The target was an acyl carrier protein from the Bacteroidota/Chlorobiota group.

Target sequence: MLNSVNQQVIDFTAAYTGTSPGAIDDSTTLVSLGIVTREDCVEYIIELEDSFNLTYEEGDANGIETVGNATALIEKKLGGPAS

Starting minibinder sequence: NSRRRLQAFIRVQKQLRLRVAPLAKTPSNEKVIGKARKAFFRVAFRPFEELRAQGVSDEEFQAFLESLAEEADEVVEYAKRLVAEDDARRAQ

Co-folded model of the target and the binder:
């Protein structure tokens, strides 16, 4: 079965935080998972993007508060302009 | 050049992840290693941002990266000790 980007982000986040994947949905806040400071969020996004073979660019972690926000970021970067 | 400096910092962090990953043989090992690696990132990222804001010379930035790489070497050795201690606790 092919996993959606959202499910892949959920699975990554579960492994990253030591949380059950079933406890996470797109409304789950990063703070609730222990990803609290700006530095914590930047590290999480760097590693998430690396898992999708994406390059972290400055500003990518801005405005990422929920797992759903992280999914939207990944979807945007995977479907971004041809280059 | 700001982008190059960001990528150089990220590369140091990625190299650390790759160096410590093989040390974990159990999920408990992964947890203790993960905590150490994340603490290193937290401590390193703020000085990186401060140097970027200051507009330091290439020489000053290179010195920072070299110091960071030396600290990362120490984290690898620390991770080995954390795994050994973790394993000993489980054997008890």
């Amino acid at each position: 079965m092919l996993n959606s980007v959202n499910q892949q982000v959920i699975d990554f986040t579960a492994a990253y935080t030591g949380t059950s994947p079933g406890a996470i949905d797109d409304s789950t806040t990063l703070v609730s998972l222990g990803i609290v400071t700006r530095e914590d969020c930047v590290e999480y996004i760097i590693e998430l993007e690396d898992s999708f073979n994406l390059t972290y660019e400055e500003g990518d972690a801005n405005g990422i508060e929920t797992v759903g926000n992280a999914t939207a970021l990944i979807e945007k970067k995977l479907g971004g302009p041809a280059s | 050049n700001s982008r190059r400096r960001l990528q150089a910092f990220i590369r140091v962090q990625k190299q650390l992840r790759l160096r410590v990953a093989p040390l974990a043989k159990t999920p408990s090992n992964e947890k203790v290693i993960g905590k150490a690696r994340k603490a290193f990132f937290r401590v390193a990222f703020r000085p990186f941002e401060e140097l970027r804001a200051q507009g330091v010379s290439d020489e000053e930035f290179q010195a920072f990266l070299e110091s960071l790489a030396e600290e990362a070497d120490e984290v690898v050795e620390y991770a080995k000790r954390l795994v050994a201690e973790d394993d000993a606790r489980r054997a008890q």

All structures, and all gains, losses and ties in binding, were computed rather than measured.

The first candidate carried Lys38Arg + Glu49Tyr in the binder's second helix, and the bottom line was much poorer predicted binding. The binder shifted, and its Arg38 formed salt bridges with target Asp40 and Glu43 but lacked the lysine's hydrogen bond to the target's Tyr16 backbone. Uncharged Tyr49 gave up the glutamate's salt bridge to the target's own Arg38. The starting design remained the template, the best design so far and the basis for further changes.

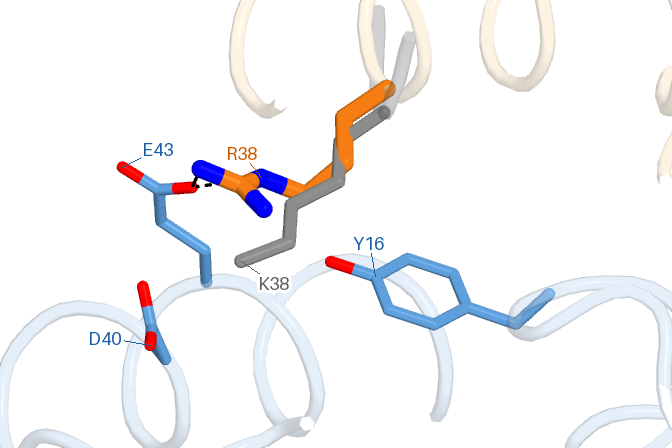
Lys38Arg near target Tyr16, Asp40 and Glu43, with the old binder laid onto the new pose (old side chain gray, new orange, target residues blue). Only one of the repeated predictions is pictured each time, with dashes for its possible hydrogen bonds; the text counts only contacts that most of the models share.

Modelling suggested that Lys38Gln + Phe45Lys greatly hindered recognition of the target. No reliable complex emerged. Removing a positive charge beside target Glu43, or the ring lying against target Glu39 and Val42, could have been responsible.

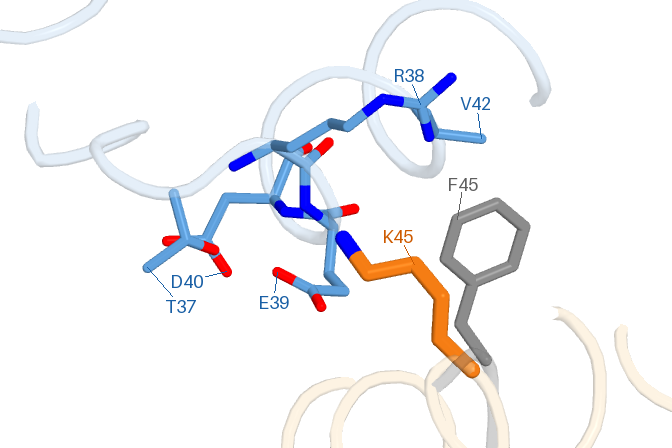
Phe45Lys, overlaid on the earlier pose, with target Thr37, Arg38, Glu39, Asp40 and Val42.

For Phe45Tyr + Pro47Ser, the predicted result was a gain over the template. Tyrosine preserved the aromatic packing against target Glu39 and Val42, while neither proline nor serine at binder position 47 made lasting contact. Binder Arg17 gained a salt bridge to target Glu47, and binder Phe41 and Arg42 settled against target Glu39. Binder Lys38 left target Tyr16 and Glu43 for Gly34 and Asp40. Neither change could be credited alone, and both entered the template.

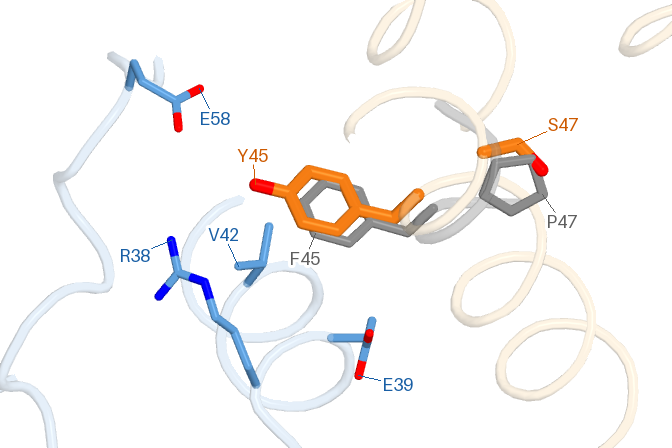
Phe45Tyr + Pro47Ser, with target Arg38, Glu39, Val42 and Glu58.

Lys31Gln + Lys38Arg came down to far weaker predicted binding, with no dependable placement of the binder. Its Lys31 had made no stable contact, and arginine preserved the charge with which Lys38 had paired with target Asp40, so the contacts offered little explanation.

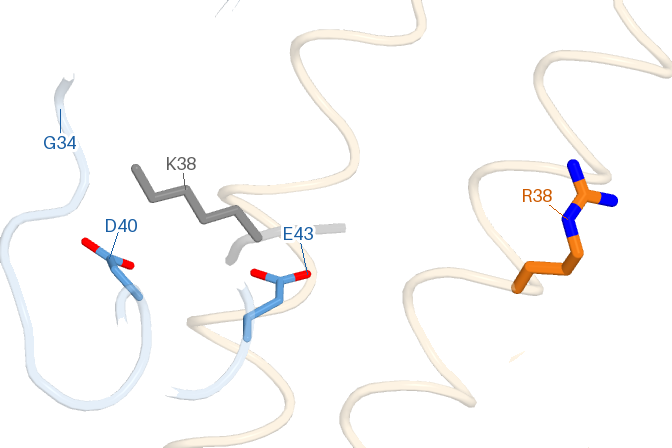
Lys38Arg, overlaid on the earlier pose, with target Gly34, Asp40 and Glu43.

The model indicated that Arg3Tyr + Arg52Phe sharply impaired recognition. These arginines, one on each of the binder's first two helices, had formed salt bridges with Glu57 and Glu58 in a target loop. Tyr3 rested against target Thr55 instead, and Phe52 only grazed Glu58. Neutral rings were probably poor substitutes for positive charge here.

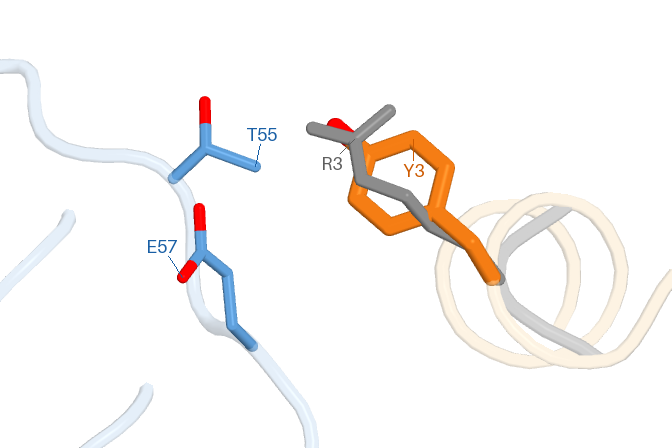
Arg3Tyr, with target Thr55 and Glu57.

When Lys14Asn + Phe41Tyr was examined, the computed result was a heavy loss, and the complex could not be modelled with confidence. Asparagine could not reproduce the lysine's salt bridge to target Asp50. Tyrosine added a hydroxyl to a ring nestled among target Glu39, Val42, Glu43 and Ile46, where a polar group may have been hard to accommodate.

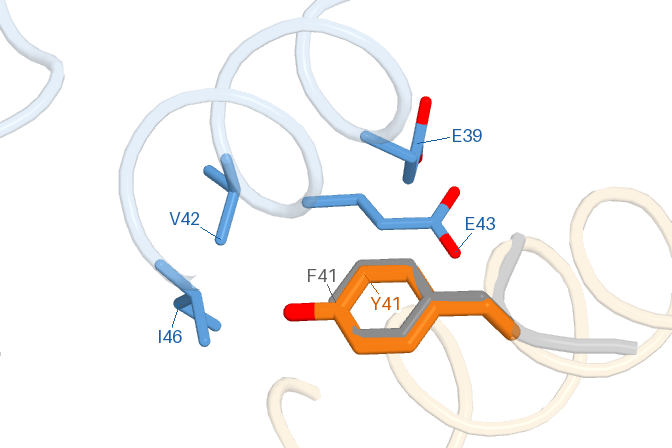
Phe41Tyr, overlaid on the earlier pose, with target Glu39, Val42, Glu43 and Ile46.

The verdict on Gln7Asn + Phe41Trp was much poorer predicted binding. Tryptophan kept the phenylalanine's packing partners and added a hydrogen bond to the target's Glu39 backbone. However, the shorter Asn7 lost the glutamine's hydrogen bond to the target's Tyr56 backbone and merely brushed Thr55. Binder Arg37 also lost its salt bridge to target Glu47. These losses may have outweighed the new bond.

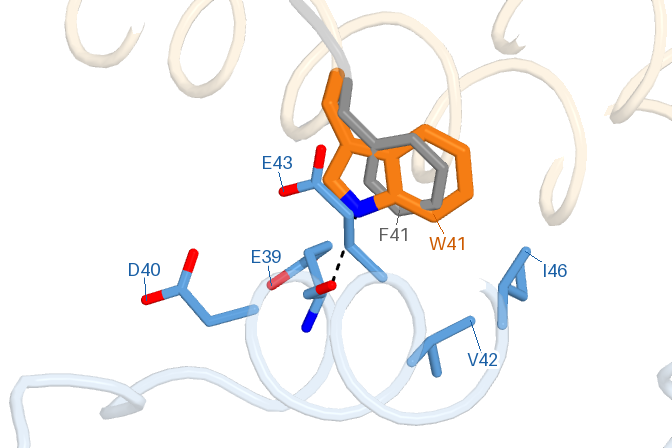
Phe41Trp, with target Glu39, Asp40, Val42, Glu43 and Ile46.

According to the model, Gln7Phe + Tyr45Met severely hindered recognition, leaving no credible binding arrangement. Phenylalanine's side chain could not hydrogen-bond to the target's Tyr56 backbone, and flexible methionine replaced the flat ring against target Glu39 and Val42. Either difference might have mattered.

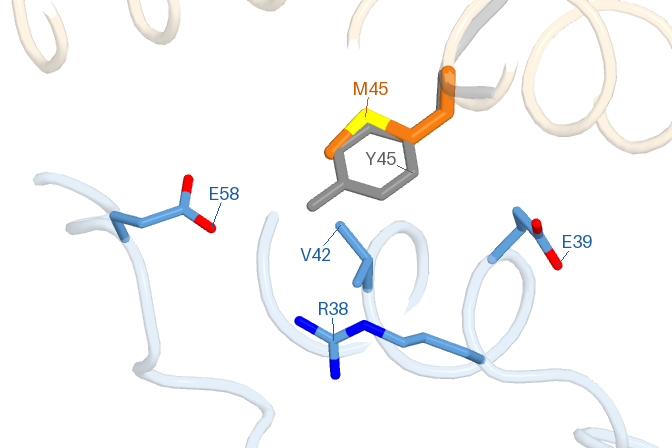
Tyr45Met, overlaid on the earlier pose, with target Arg38, Glu39, Val42 and Glu58.

Evaluation of Arg17Asn + Lys38Met gave a large predicted loss and no trustworthy complex. Binder Arg17 had bridged target Glu47 and Asp50, and binder Lys38 had paired with target Asp40. Neutralizing both probably weakened the attraction to this acidic helix.

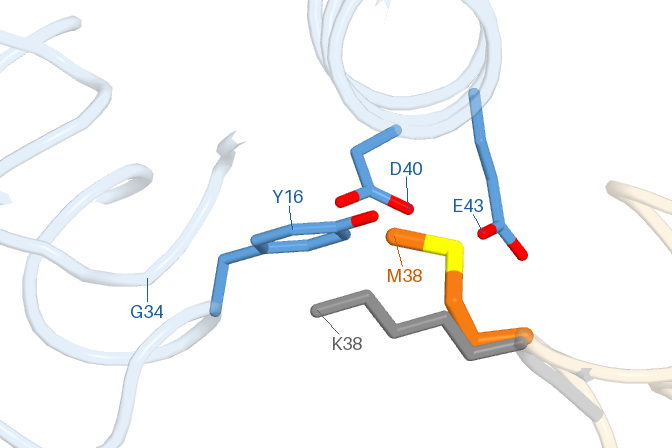
Lys38Met, overlaid on the earlier pose, with target Tyr16, Gly34, Asp40 and Glu43.

For Lys38Arg + Glu49Gln, the upshot was essentially unchanged predicted binding. In a different pose, binder Arg38 paired with target Glu43, replacing the lysine's contacts with Gly34 and Asp40. Binder Glu49 had sat near the like-charged target Glu58, whereas neutral Gln49 hydrogen-bonded to the backbone of target Ser51. Gains and losses may have cancelled, and the template was kept.

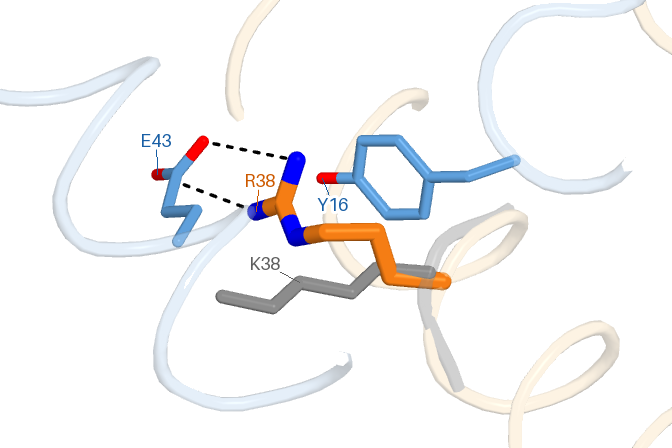
Lys38Arg, with target Tyr16 and Glu43 and the old binder laid onto the new pose.

The calculations suggested that Leu6Asp + Lys38Ile strongly hindered recognition, and they yielded no reliable pose. Leucine had lain against target Tyr56, Glu57 and Glu58, where a negative aspartate would plausibly be repelled. Isoleucine could supply neither the lysine's hydrogen bond to target Gly34 nor its salt bridge to Asp40.

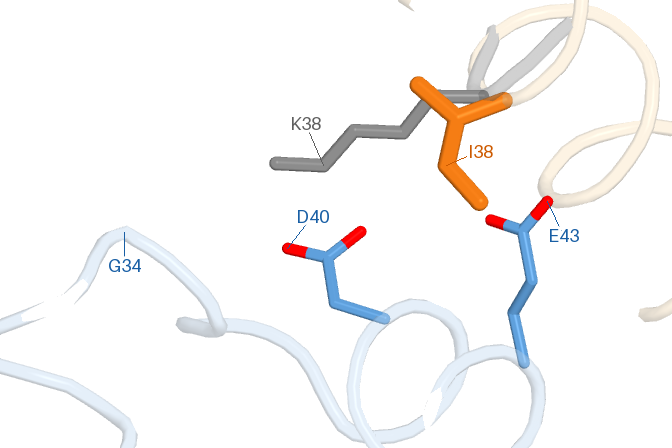
Lys38Ile, overlaid on the earlier pose, with target Gly34, Asp40 and Glu43.

With Arg17Tyr + Phe41Tyr, predicted binding fell far below that of the template, and the binder's placement was uncertain. Tyr17 lacked the charge to pair with target Glu47 and Asp50. As in the earlier Phe41Tyr candidate, a salt-bridging residue had been replaced too, so the hydroxyl's own effect remained unresolved.

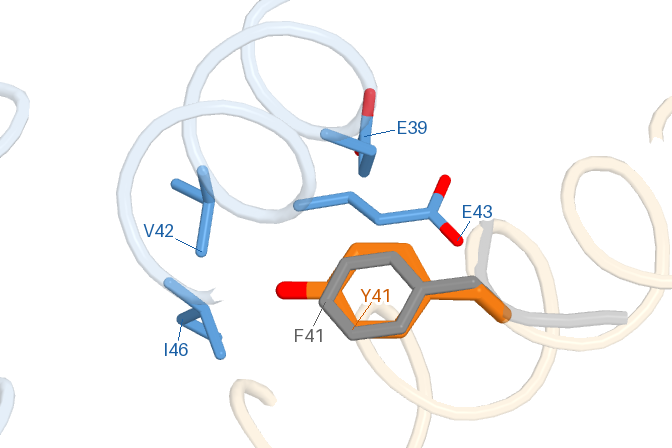
Phe41Tyr from this candidate, overlaid on the earlier pose, with target Glu39, Val42, Glu43 and Ile46.

Arg3Met + Leu6Thr amounted to much weaker predicted binding. Methionine touched target Glu57 but could not retain the arginine's salt bridge. Threonine, smaller and more polar than leucine, scarcely reached target Tyr56. Together they appeared to loosen the first helix's hold on this loop.

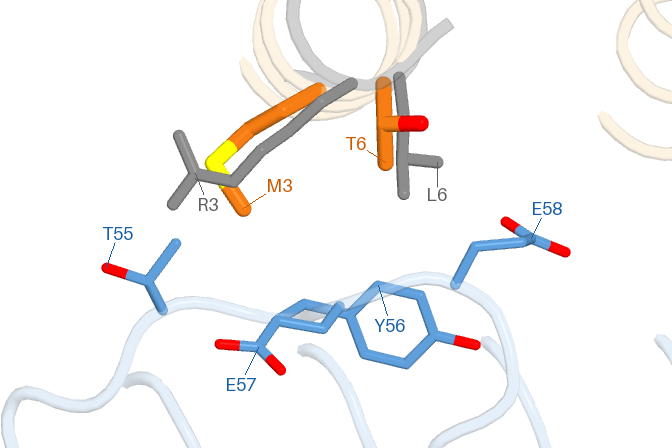
Arg3Met + Leu6Thr, with target Thr55, Tyr56, Glu57 and Glu58.

The model suggested that Glu30Val + Lys38Arg enhanced recognition. Binder Glu30 had made no persistent contact, but valine packed against target Thr17 and Gly18, and neighboring binder Lys31 gained a hydrogen bond to the Gly18 backbone. Binder Arg38 kept the hydrogen bond to target Gly34 and the packing against Asp40, though not the salt bridge, while binder Arg42 gained contact with target Thr37. Given the mixed history of Lys38Arg, the new patch around Val30 was a plausible but unproven explanation. Both changes joined the template.

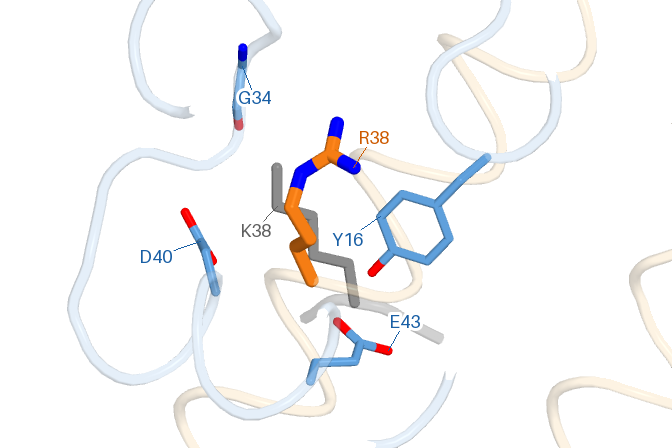
Lys38Arg, with target Tyr16, Gly34, Asp40 and Glu43.

For Leu6Phe + Lys31Arg, the computed result was a loss relative to the new template. Phe6 still lay against target Tyr56 and Glu58, and Arg31 still hydrogen-bonded to target Gly18. Binder Gln13 and Lys14 gained contacts with target Glu43 and Asp50, respectively, but binder Arg37 lost its salt bridge to target Glu47. The contacts did not clearly explain the decline.

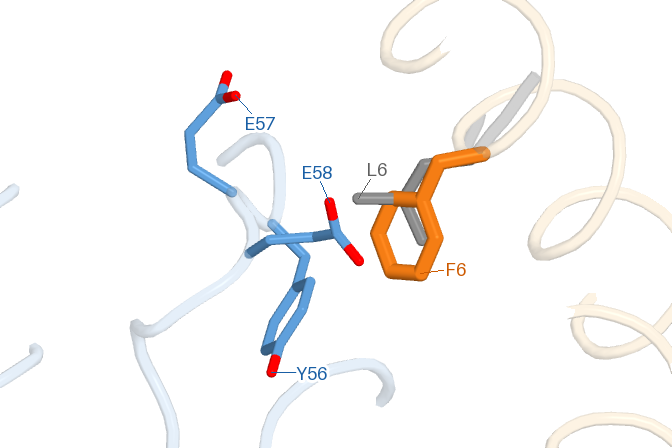
Leu6Phe, with target Tyr56, Glu57 and Glu58.

The outcome for Arg3Ile + Arg37Tyr was far poorer predicted binding, without a convincing complex. Binder Arg3 had paired with target Glu57, and binder Arg37 with target Glu43 and Glu47. Losing positive charge at both sites was the likely cause.

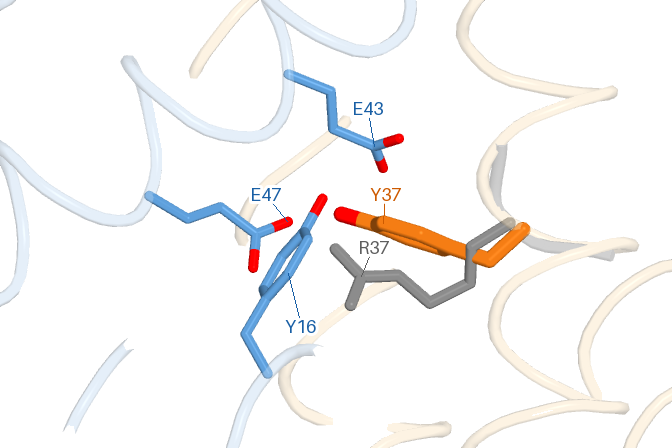
Arg37Tyr, overlaid on the earlier pose, with target Tyr16, Glu43 and Glu47.

The best design therefore carried Glu30Val + Lys38Arg + Phe45Tyr + Pro47Ser. Its interface was modelled with confidence, and its predicted binding was far better than that of the starting design.

Final sequence: NSRRRLQAFIRVQKQLRLRVAPLAKTPSNVKVIGKARRAFFRVAYRSFEELRAQGVSDEEFQAFLESLAEEADEVVEYAKRLVAEDDARRAQ

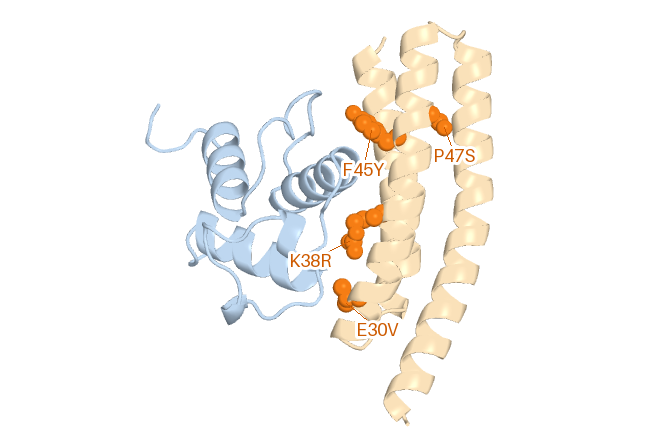
The final complex, with the target pale blue, the binder pale orange and side chains differing from the start as orange spheres.

Overall, the predictions favored long, positively charged side chains facing this acidic target. Binder Arg3 and Arg52 paired with target Glu57 and Glu58; binder Lys14, Arg17 and Arg37 covered target Glu43, Glu47 and Asp50; and binder Arg42 and Arg46 met target Asp40 and Glu39. Binder position 38 was best served by lysine or, depending on the accompanying change, arginine.

Among these charges, the favored binder packed Phe41 and an aromatic ring at 45 against the target helix around Val42, with Leu6 and Ile10 against target Tyr56. Binder Gln7 reached the backbone of that tyrosine, while binder Val30 and Lys31 engaged target Gly18. The predictions argued against neutralizing the salt-bridging arginines and lysines, shortening Gln7, placing small polar or acidic residues at 6, or altering Phe41, although each of these was tested only alongside another change.